Designing a minibinder against a lactose/cellobiose PTS IIB subunit

The starting design is a 66-residue minibinder that lays two helices against its target, the lactose/cellobiose-specific IIB subunit of a phosphotransferase system (PTS) from Bacillota. Structures and outcomes here are computed rather than measured, with binding judged by a score for the predicted interface.

Target sequence: MKRILLVCGSGICTSTAVNQKVSKALDERGLKGQYKITQGKASEVAGQSSNYDLCISTTVLGGECHCPLIIGTQFLLGRNTEKLVDEIVEILSR

Starting design: SKEEILSALQSAIDSAVEALAAVVFIRDNGDGHDDDEAELIERIIDSLYDTIQSLRRIYKKVLKND

Backbone model:
């Protein structure tokens, strides 16, 4: 079970939209049931990121991230995400 | 101060991301957009995305500099 921390700014709609798009992309790659996405706040990343296999953020982080970090804003566009999804799948396979 | 500039940049990025999400929602839930409206919406989406990327680049430069 791979653990993904999803961090957005203050917008609940943005977090939900990115979560749904990331989930759809990973499920299409055959990873359904092999990951869990937890939504959190940017302020929590420095203290909690070591508990996760990947952090996806649409906001800037003021502190350190202690796991691989992916900028997830492109998922909102819904196009040209293939390279980004490849990178995520590779990180999760480690 | 550096801290105030970084805070303002974070706020600007977060606002632009929210705007992008809203315009994408309009695109995906709008019935009957004519071709001119559809093109304008796509241009707005691209502009917001480019703005976000530019703001992130500025943030990184400010964070690295003293």
């Amino acid at each position: 079970m791979k653990r993904i921390l999803l961090v957005c700014g203050s917008g609940i709609c943005t977090s939900t939209a990115v979560n749904q798009k990331v989930s759809k992309a990973l499920d299409e790659r055959g990873l359904k049931g092999q990951y869990k996405i937890t939504q959190g706040k940017a302020s929590e990343v420095a203290g909690q990121s070591s508990n996760y296999d990947l952090c996806i953020s649409t906001t800037v982080l003021g502190g350190e991230c202690h796991c691989p970090l992916i900028i997830g804003t492109q998922f909102l566009l819904g196009r040209n995400t293939e390279k980004l999804v490849d990178e995520i799948v590779e990180i999760l396979s480690r | 101060s550096k801290e105030e500039i970084l805070s303002a940049l974070q706020s600007a990025i977060d606002s632009a991301v929210e705007a992008l999400a809203a315009v994408v929602f309009i695109r995906d839930n709008g019935d009957g957009h004519d071709d001119d409206e559809a093109e304008l919406i796509e241009r707005i989406i691209d502009s917001l995305y480019d703005t976000i990327q530019s703001l992130r680049r500025i943030y990184k430069k400010v964070l690295k500099n003293d």

On binder helix 1, Gln10 and Ile13 rest on target Val60, Asp14 hydrogen-bonds to target Thr59, and Val17 and Glu18 meet target Thr14. Further along, Leu20 lies against target Leu76 and Leu77. On binder helix 2, Glu42 and Asp46 form salt bridges with target Arg79, Tyr49 covers the target helix around Thr73, and Arg56 and Tyr59 reach the target loop holding Thr58 and Val60.

Each step edits the best design so far, called the reference, and is compared with it. Residues belong to the binder unless marked as the target's.

Step 1. Problem: What does p.Val17Trp + p.Glu18Ile do in the middle of helix 1? Solution: The variant is inferior by the score and is set aside. In the reference, Val17 sits against target Thr14, while Glu18 hydrogen-bonds to that residue and to the backbone of target Gly11. The variant cannot be placed reliably, so its contacts are unknown. Still, an isoleucine side chain cannot make those bonds, and tryptophan may be too bulky here.

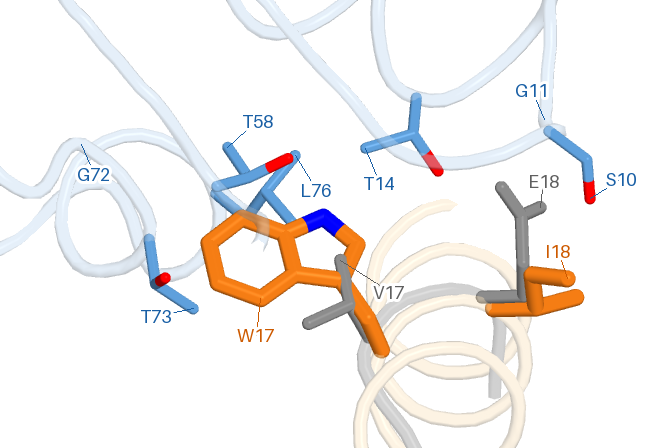
The p.Val17Trp + p.Glu18Ile variant is laid onto the earlier design's pose, with old side chains gray, new ones orange, and target residues, including Gly11 and Thr14, blue. Here and below, any dashes link polar atoms that lie close in one sampled model; a bond that most other predictions lack is treated as absent in the text.

Step 2. Problem: How does p.Leu20Val + p.Arg56Glu, one edit on each helix, fare? Solution: It is about level by the score, so the reference stays. The shorter Val20 only grazes target Leu76 and Leu77. Glu56 leans on target Val60, giving up arginine's contact with target Ile71 and its hydrogen bonds to target Thr58 and Thr73. New contacts from Gln10 to target Thr59 and from Asp14 to target Gly9 may offset the losses.

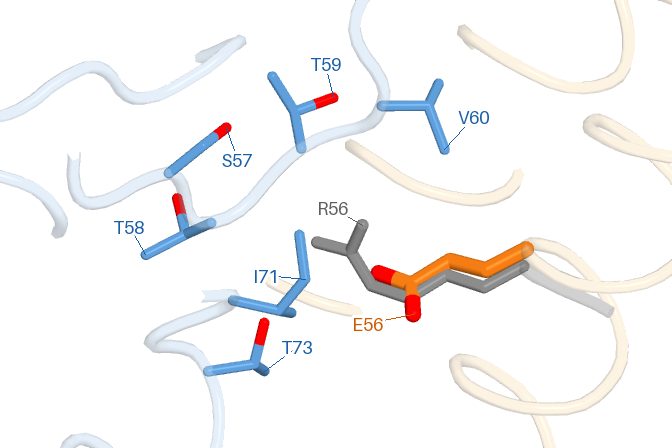
The edit p.Arg56Glu is shown with target Thr58, Val60, Ile71 and Thr73.

Step 3. Problem: What follows from p.Asp14Asn + p.Leu20Gln + p.Tyr59Val? Solution: The score rates it inferior, and no dependable binding geometry emerges. The edits remove the charge beside target Thr59, put a polar amide where leucine meets target Leu76 and Leu77, and take the ring away from target Val60. Any of these could be responsible.

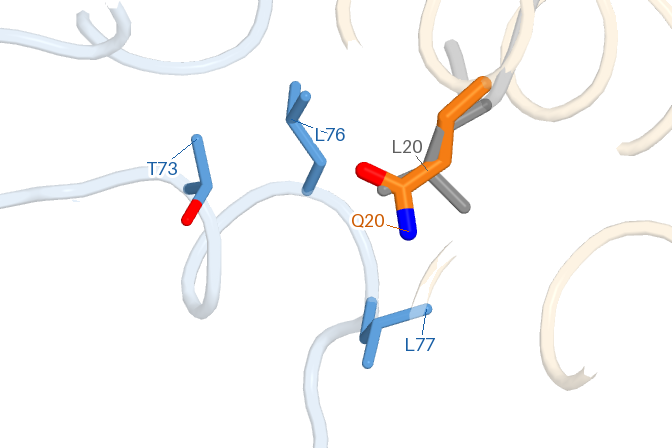
The edit p.Leu20Gln appears beside target Thr73, Leu76 and Leu77.

Step 4. Problem: Where does p.Val24Met + p.Tyr49His + p.Tyr59Phe leave the design? Solution: It is inferior by the score. In the reference, Val24 brushes target Leu76, Tyr49 spans target Thr73, Gln74 and Leu77, and Tyr59 meets target Val60. A smaller, more polar histidine may cover the target helix poorly, but the variant's placement is too uncertain to tell.

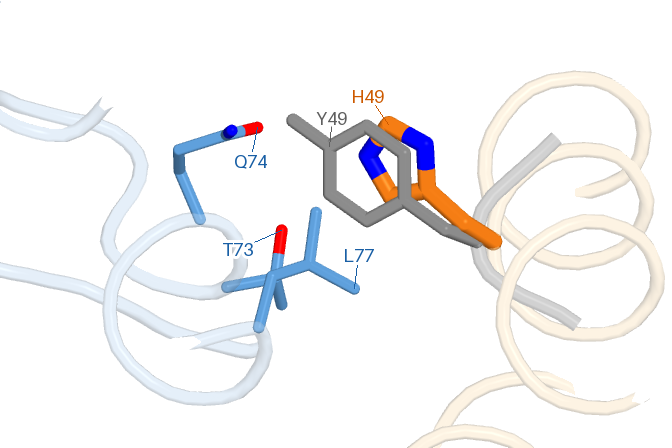
Target Thr73, Gln74 and Leu77 are drawn around p.Tyr49His.

Step 5. Problem: What about the neighboring edits p.Ile45Trp + p.Asp46Gln on helix 2? Solution: By the score this pair is inferior, and it yields no trustworthy model of the complex. Neutral glutamine cannot keep the salt bridge from Asp46 to target Arg79. Tryptophan also adds bulk where Ile45 only skims target Leu77, possibly crowding that spot.

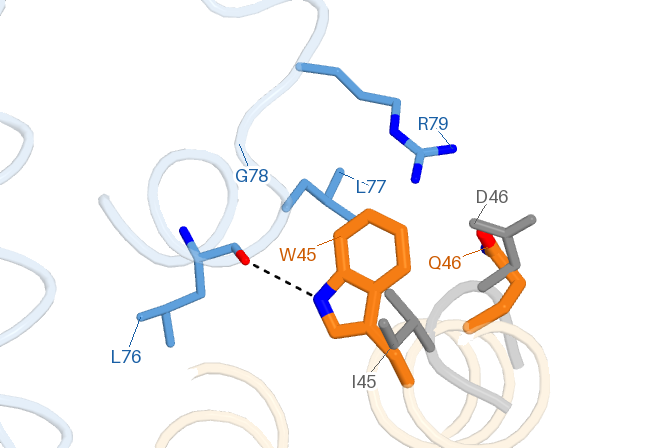
The pair p.Ile45Trp + p.Asp46Gln is shown near target Leu77 and Arg79.

Step 6. Problem: How does p.Arg56Met + p.Tyr59Trp, late in helix 2, compare? Solution: It is superior by the score and becomes the reference. Met56 trades arginine's hydrogen bonds for packing across target Thr59, Val60 and Ile71. Trp59 keeps tyrosine's contact with target Val60 and extends to target Leu61 and Gly62. Broader nonpolar coverage of this loop seems to outweigh some packing lost at Glu18 and Ile52, though neither edit can be credited alone.

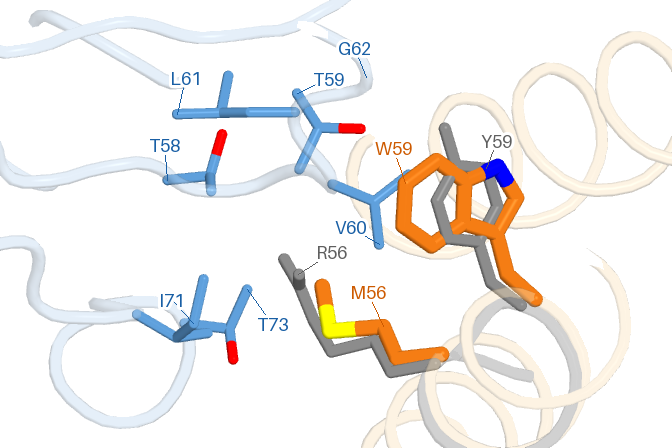
The pair p.Arg56Met + p.Tyr59Trp appears with target Thr58 through Gly62 and Ile71.

Step 7. Problem: What is the effect of p.Glu18Asn + p.Trp59Met? Solution: The result is inferior by the score. The shorter Asn18 loses the hydrogen bonds to target Gly11 and Thr14, and Met59 keeps target Val60 but releases target Leu61 and Gly62. Target Val60 also loses a backbone hydrogen bond from Gln10 and packing from Ile13. Reduced reach at the two edited positions is a plausible cause.

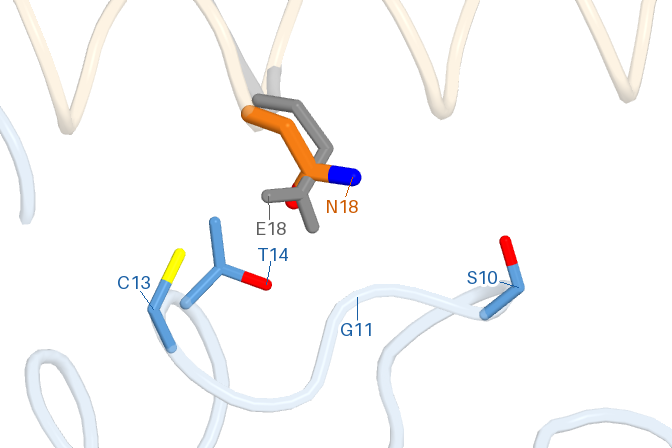
The edit p.Glu18Asn is drawn with target Ser10, Gly11 and Thr14.

Step 8. Problem: How does the design respond to p.Val17Thr + p.Tyr49Phe? Solution: The score finds it superior, and both edits carry forward. Thr17 touches the target only lightly, as Val17 does by this stage, and Phe49 covers target Thr73, Gln74 and Leu77 just as tyrosine does. These contacts explain little. Elsewhere, Leu20 gains packing against target Leu77 and Ile52 against target Thr73, suggesting that the helices settle a little differently.

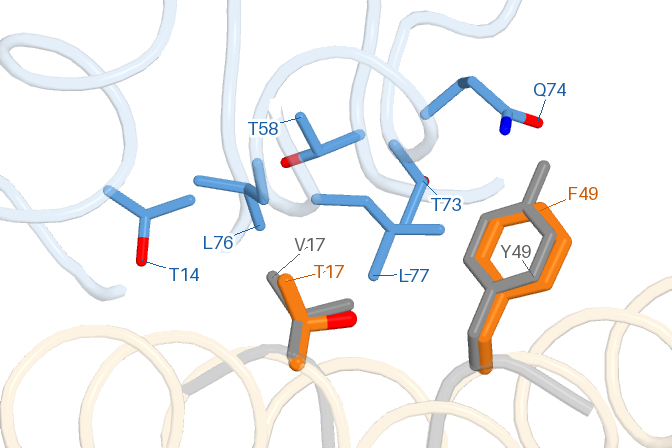
The pair p.Val17Thr + p.Tyr49Phe is shown with target Thr14, Thr73, Gln74 and Leu77.

Step 9. Problem: What comes of p.Asp14Glu + p.Arg27His + p.Gln53Glu? Solution: The score is essentially unchanged, and the edits are not kept. Glu14, still an acid, preserves the hydrogen bond to target Thr59 and adds packing there and on target Gly9. His27 loses a hydrogen bond to the backbone of target Leu77 but avoids arginine's like-charge approach to target Arg79. Glu53 drops a faint contact with target Thr73. Gains and losses may cancel.

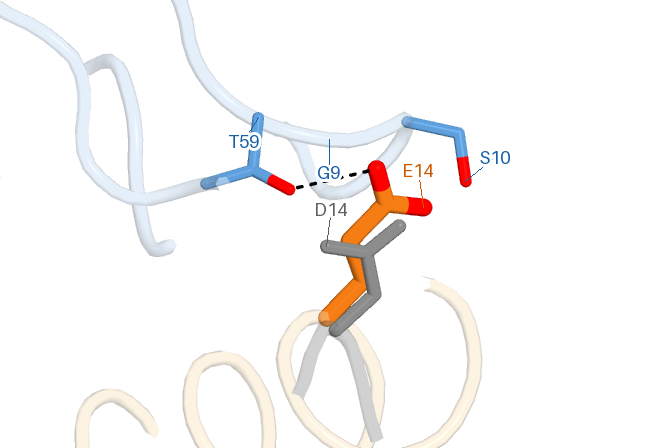
Target Gly9, Ser10 and Thr59 are drawn beside p.Asp14Glu.

Step 10. Problem: What happens with p.Gln10Lys + p.Ile45Ala, one edit on each helix? Solution: The variant is far superior by the score and takes over as the reference. Lys10 rests on target Val60 as glutamine does, while Ala45 still grazes target Leu77 but no longer target Arg79. Leu20 loses its packing on target Leu77, and Arg27 nears the like-charged target Lys21. The contacts do not account for so large a gain, although less bulk at position 45 may help.

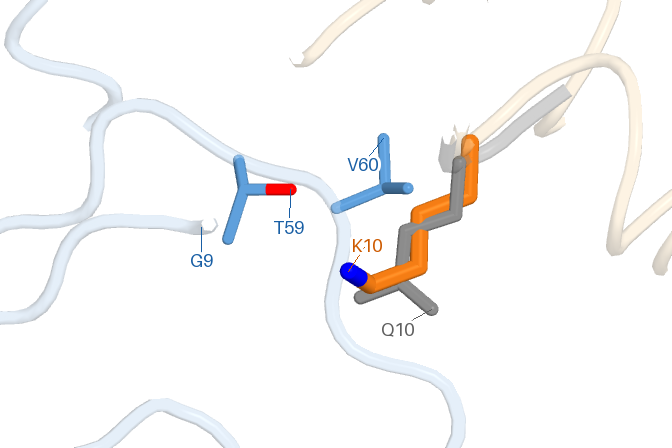
The edit p.Gln10Lys appears with target Gly9, Thr59 and Val60.

Step 11. Problem: How does p.Ala45Leu + p.Ile52Val on helix 2 turn out? Solution: It proves inferior by the score. Leu45 adds bulk yet only brushes target Leu77 and Arg79, while Val52, a carbon smaller than isoleucine, nearly loses touch with target Thr73. This fits a preference for a small residue at 45, but the loss at 52 could equally explain it.

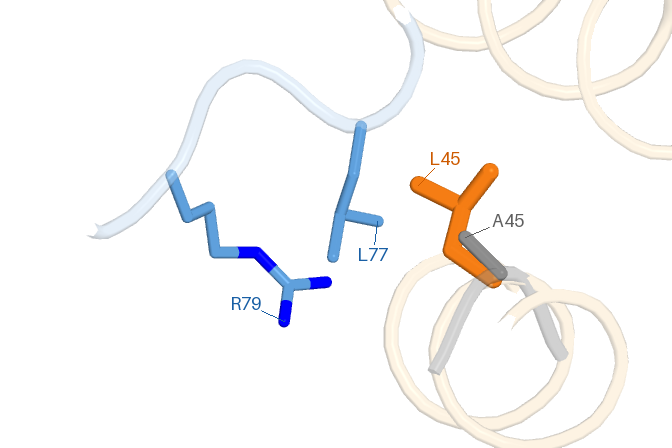
The edit p.Ala45Leu is shown beside target Leu77 and Arg79.

Step 12. Problem: What does p.Ala21Val + p.Ala38Met bring? Solution: The score shows a near tie, and the reference stands. Val21 on helix 1 turns light contact with target Thr14 and Leu76 into real packing, while position 38 on helix 2 has no lasting target contact either way. There appears to be room at 21, with no evident reward for filling it.

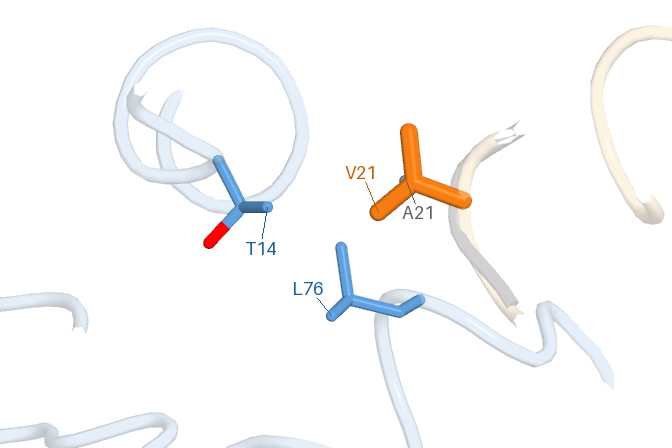
Target Thr14 and Leu76 are drawn with p.Ala21Val.

Step 13. Problem: How does p.Glu3Gln + p.Gln53Met + p.Asn65Ser fare? Solution: Superior by the score, it becomes the reference. Where Gln53 only skims target Thr73, Met53 lays its flexible, nonpolar chain on target Ile71, which Met56 also touches. That is the likeliest explanation, since positions 3 and 65, near the chain ends, make no stable target contact, but the edits are not tested separately.

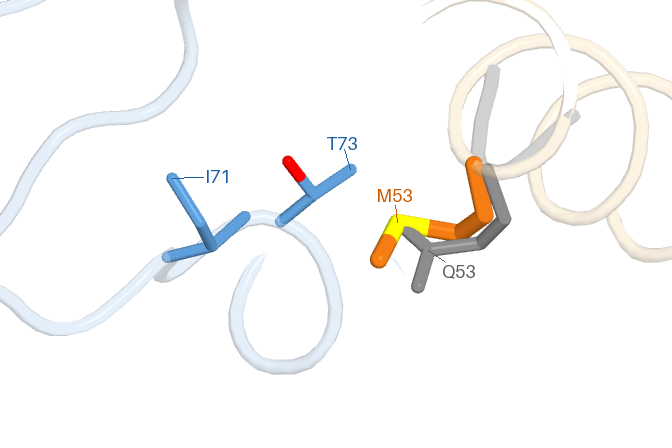
The edit p.Gln53Met appears with target Ile71 and Thr73.

Step 14. Problem: What results from p.Leu20Glu + p.Asp46Glu + p.Phe49Tyr? Solution: This combination is inferior by the score. Glu20 still meets target Leu76 but brings a charge to a nonpolar surface. Glu46 lies against target Leu77 and loses the salt bridge to target Arg79, so keeping a charge need not keep its pairing. Either could be the cost, as Tyr49 retains phenylalanine's contacts and Glu18 even regains its hold on target Gly11.

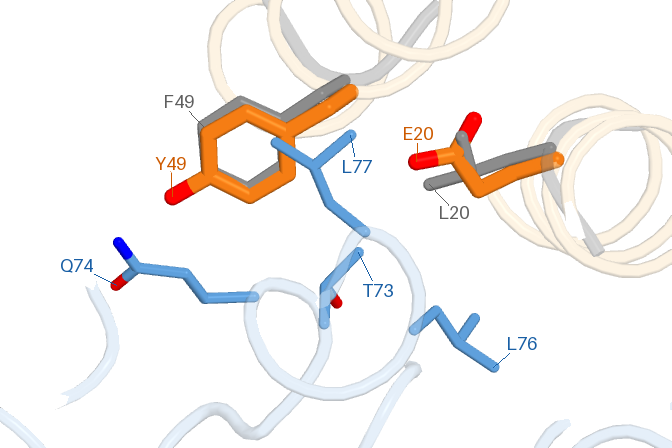
The edits p.Leu20Glu + p.Phe49Tyr are shown with target Thr73, Gln74, Leu76 and Leu77.

Step 15. Problem: Where does p.Asp14His + p.Met56Tyr stand against the reference? Solution: The score marks it inferior. His14 shifts to target Ser10, abandoning target Gly9 and the hydrogen bond to target Thr59. Tyr56 keeps target Val60 and Ile71 and bonds to the backbone of target Thr59, but Lys10 leaves target Val60, and Trp59 leaves target Leu61 and Gly62. The new rings may disturb the fit around this loop.

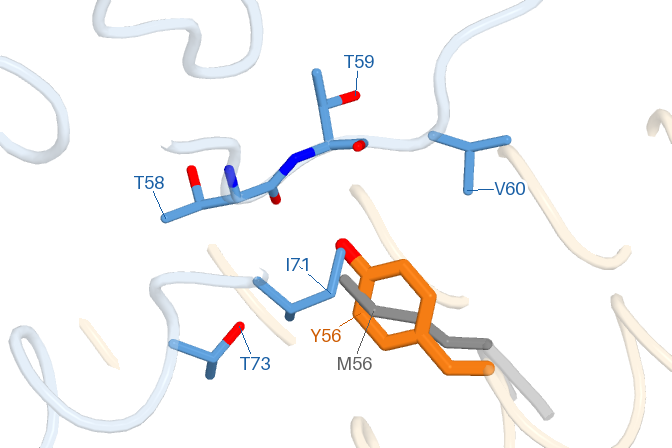
The edit p.Met56Tyr is drawn with target Thr59, Val60 and Ile71.

Step 16. Problem: What does p.Ile13Ala + p.Asp14Leu do on helix 1? Solution: It is far inferior by the score. Ala13 loses isoleucine's contact with target Val60, and Leu14 touches target Gly9 but cannot hydrogen-bond to target Thr59. Losing two adjacent holds on one loop probably explains the size of the drop.

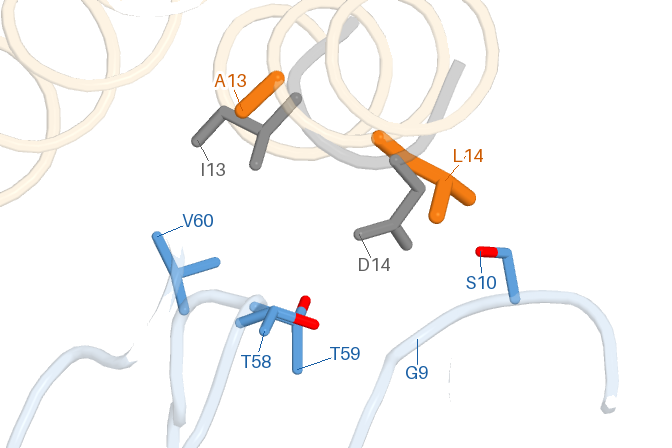
The pair p.Ile13Ala + p.Asp14Leu appears near target Gly9, Thr59 and Val60.

Step 17. Problem: How does p.Asp14Gln + p.Val24Ile compare? Solution: By the score, the variant is inferior. Gln14 stays against target Gly9 but lacks the hydrogen bond to target Thr59, and firmer contact between Ile24 and target Leu77 does not make up the difference. Because the similarly sized glutamate keeps that bond in step 9, the acidic group seems to matter more than length.

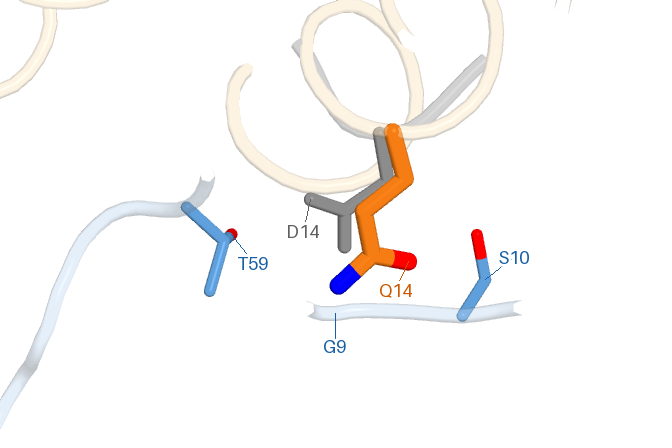
Target Gly9, Ser10 and Thr59 are shown around p.Asp14Gln.

Step 18. Problem: What comes of p.Ile13Phe + p.Phe49His? Solution: The score rates it far inferior, and the reference stays. Phe13 extends from target Val60 to target Thr59 and Thr73. His49 keeps phenylalanine's packing and adds hydrogen bonds to target Thr73 and the backbone of target Gln74. Asp14 slips off target Gly9 and Met56 off target Thr59, but the contacts hardly explain so large a fall. Crowding at 13 or burial of a polar ring at 49 may contribute.

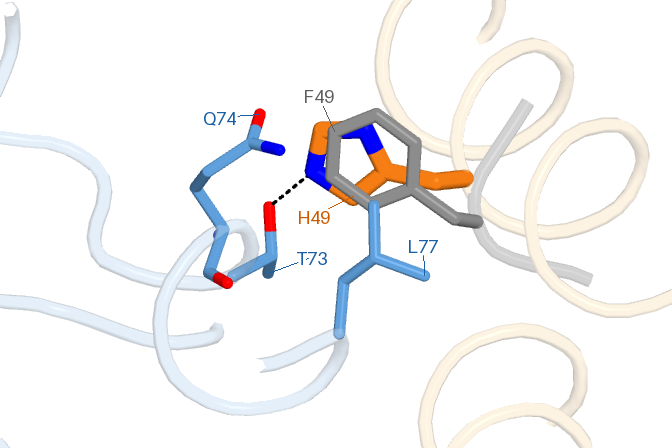
The edit p.Phe49His is shown with target Thr73, Gln74 and Leu77.

The best design overall comes from step 13. It is far superior to the start by the score, and its interface is predicted with confidence. It carries p.Glu3Gln + p.Gln10Lys + p.Val17Thr + p.Ile45Ala + p.Tyr49Phe + p.Gln53Met + p.Arg56Met + p.Tyr59Trp + p.Asn65Ser.

Final design: SKQEILSALKSAIDSATEALAAVVFIRDNGDGHDDDEAELIERIADSLFDTIMSLMRIWKKVLKSD

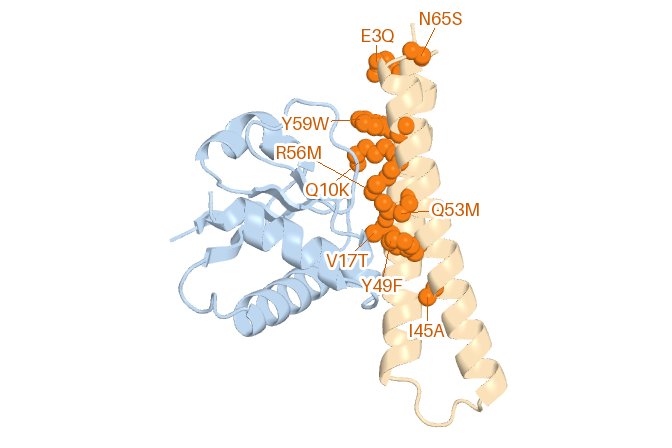
The whole final complex shows the target in pale blue and the binder in pale orange, with side chains that differ from the start as orange spheres.

Against this target, the predictions favor nonpolar coverage of two neighboring patches. Around target Val60 and Ile71, they favor isoleucine at 13, flexible methionines at 53 and 56, and a broad tryptophan at 59, with Lys10 alongside. On the target helix from Thr73 to Leu77, they favor Leu20, Phe49 and Ile52. A small alanine at nearby position 45 arrives together with Lys10 in the largest predicted gain.

Polar contacts border these patches. The favored design has an acid at 14 hydrogen-bonded to target Thr59, Glu18 bonded to target Ser10, Arg27 reaching the backbone of target Leu77, and Glu42 and Asp46 paired with target Arg79.

The predictions disfavor variants that remove the acid at 14 or 18, break the salt bridge at 46, resize Ile13, shrink Trp59, enlarge position 45, or place a polar residue at 20 or histidine at 49. Every step combines several edits, so each preference is an inference, and the acid at 14 has the most repeated support.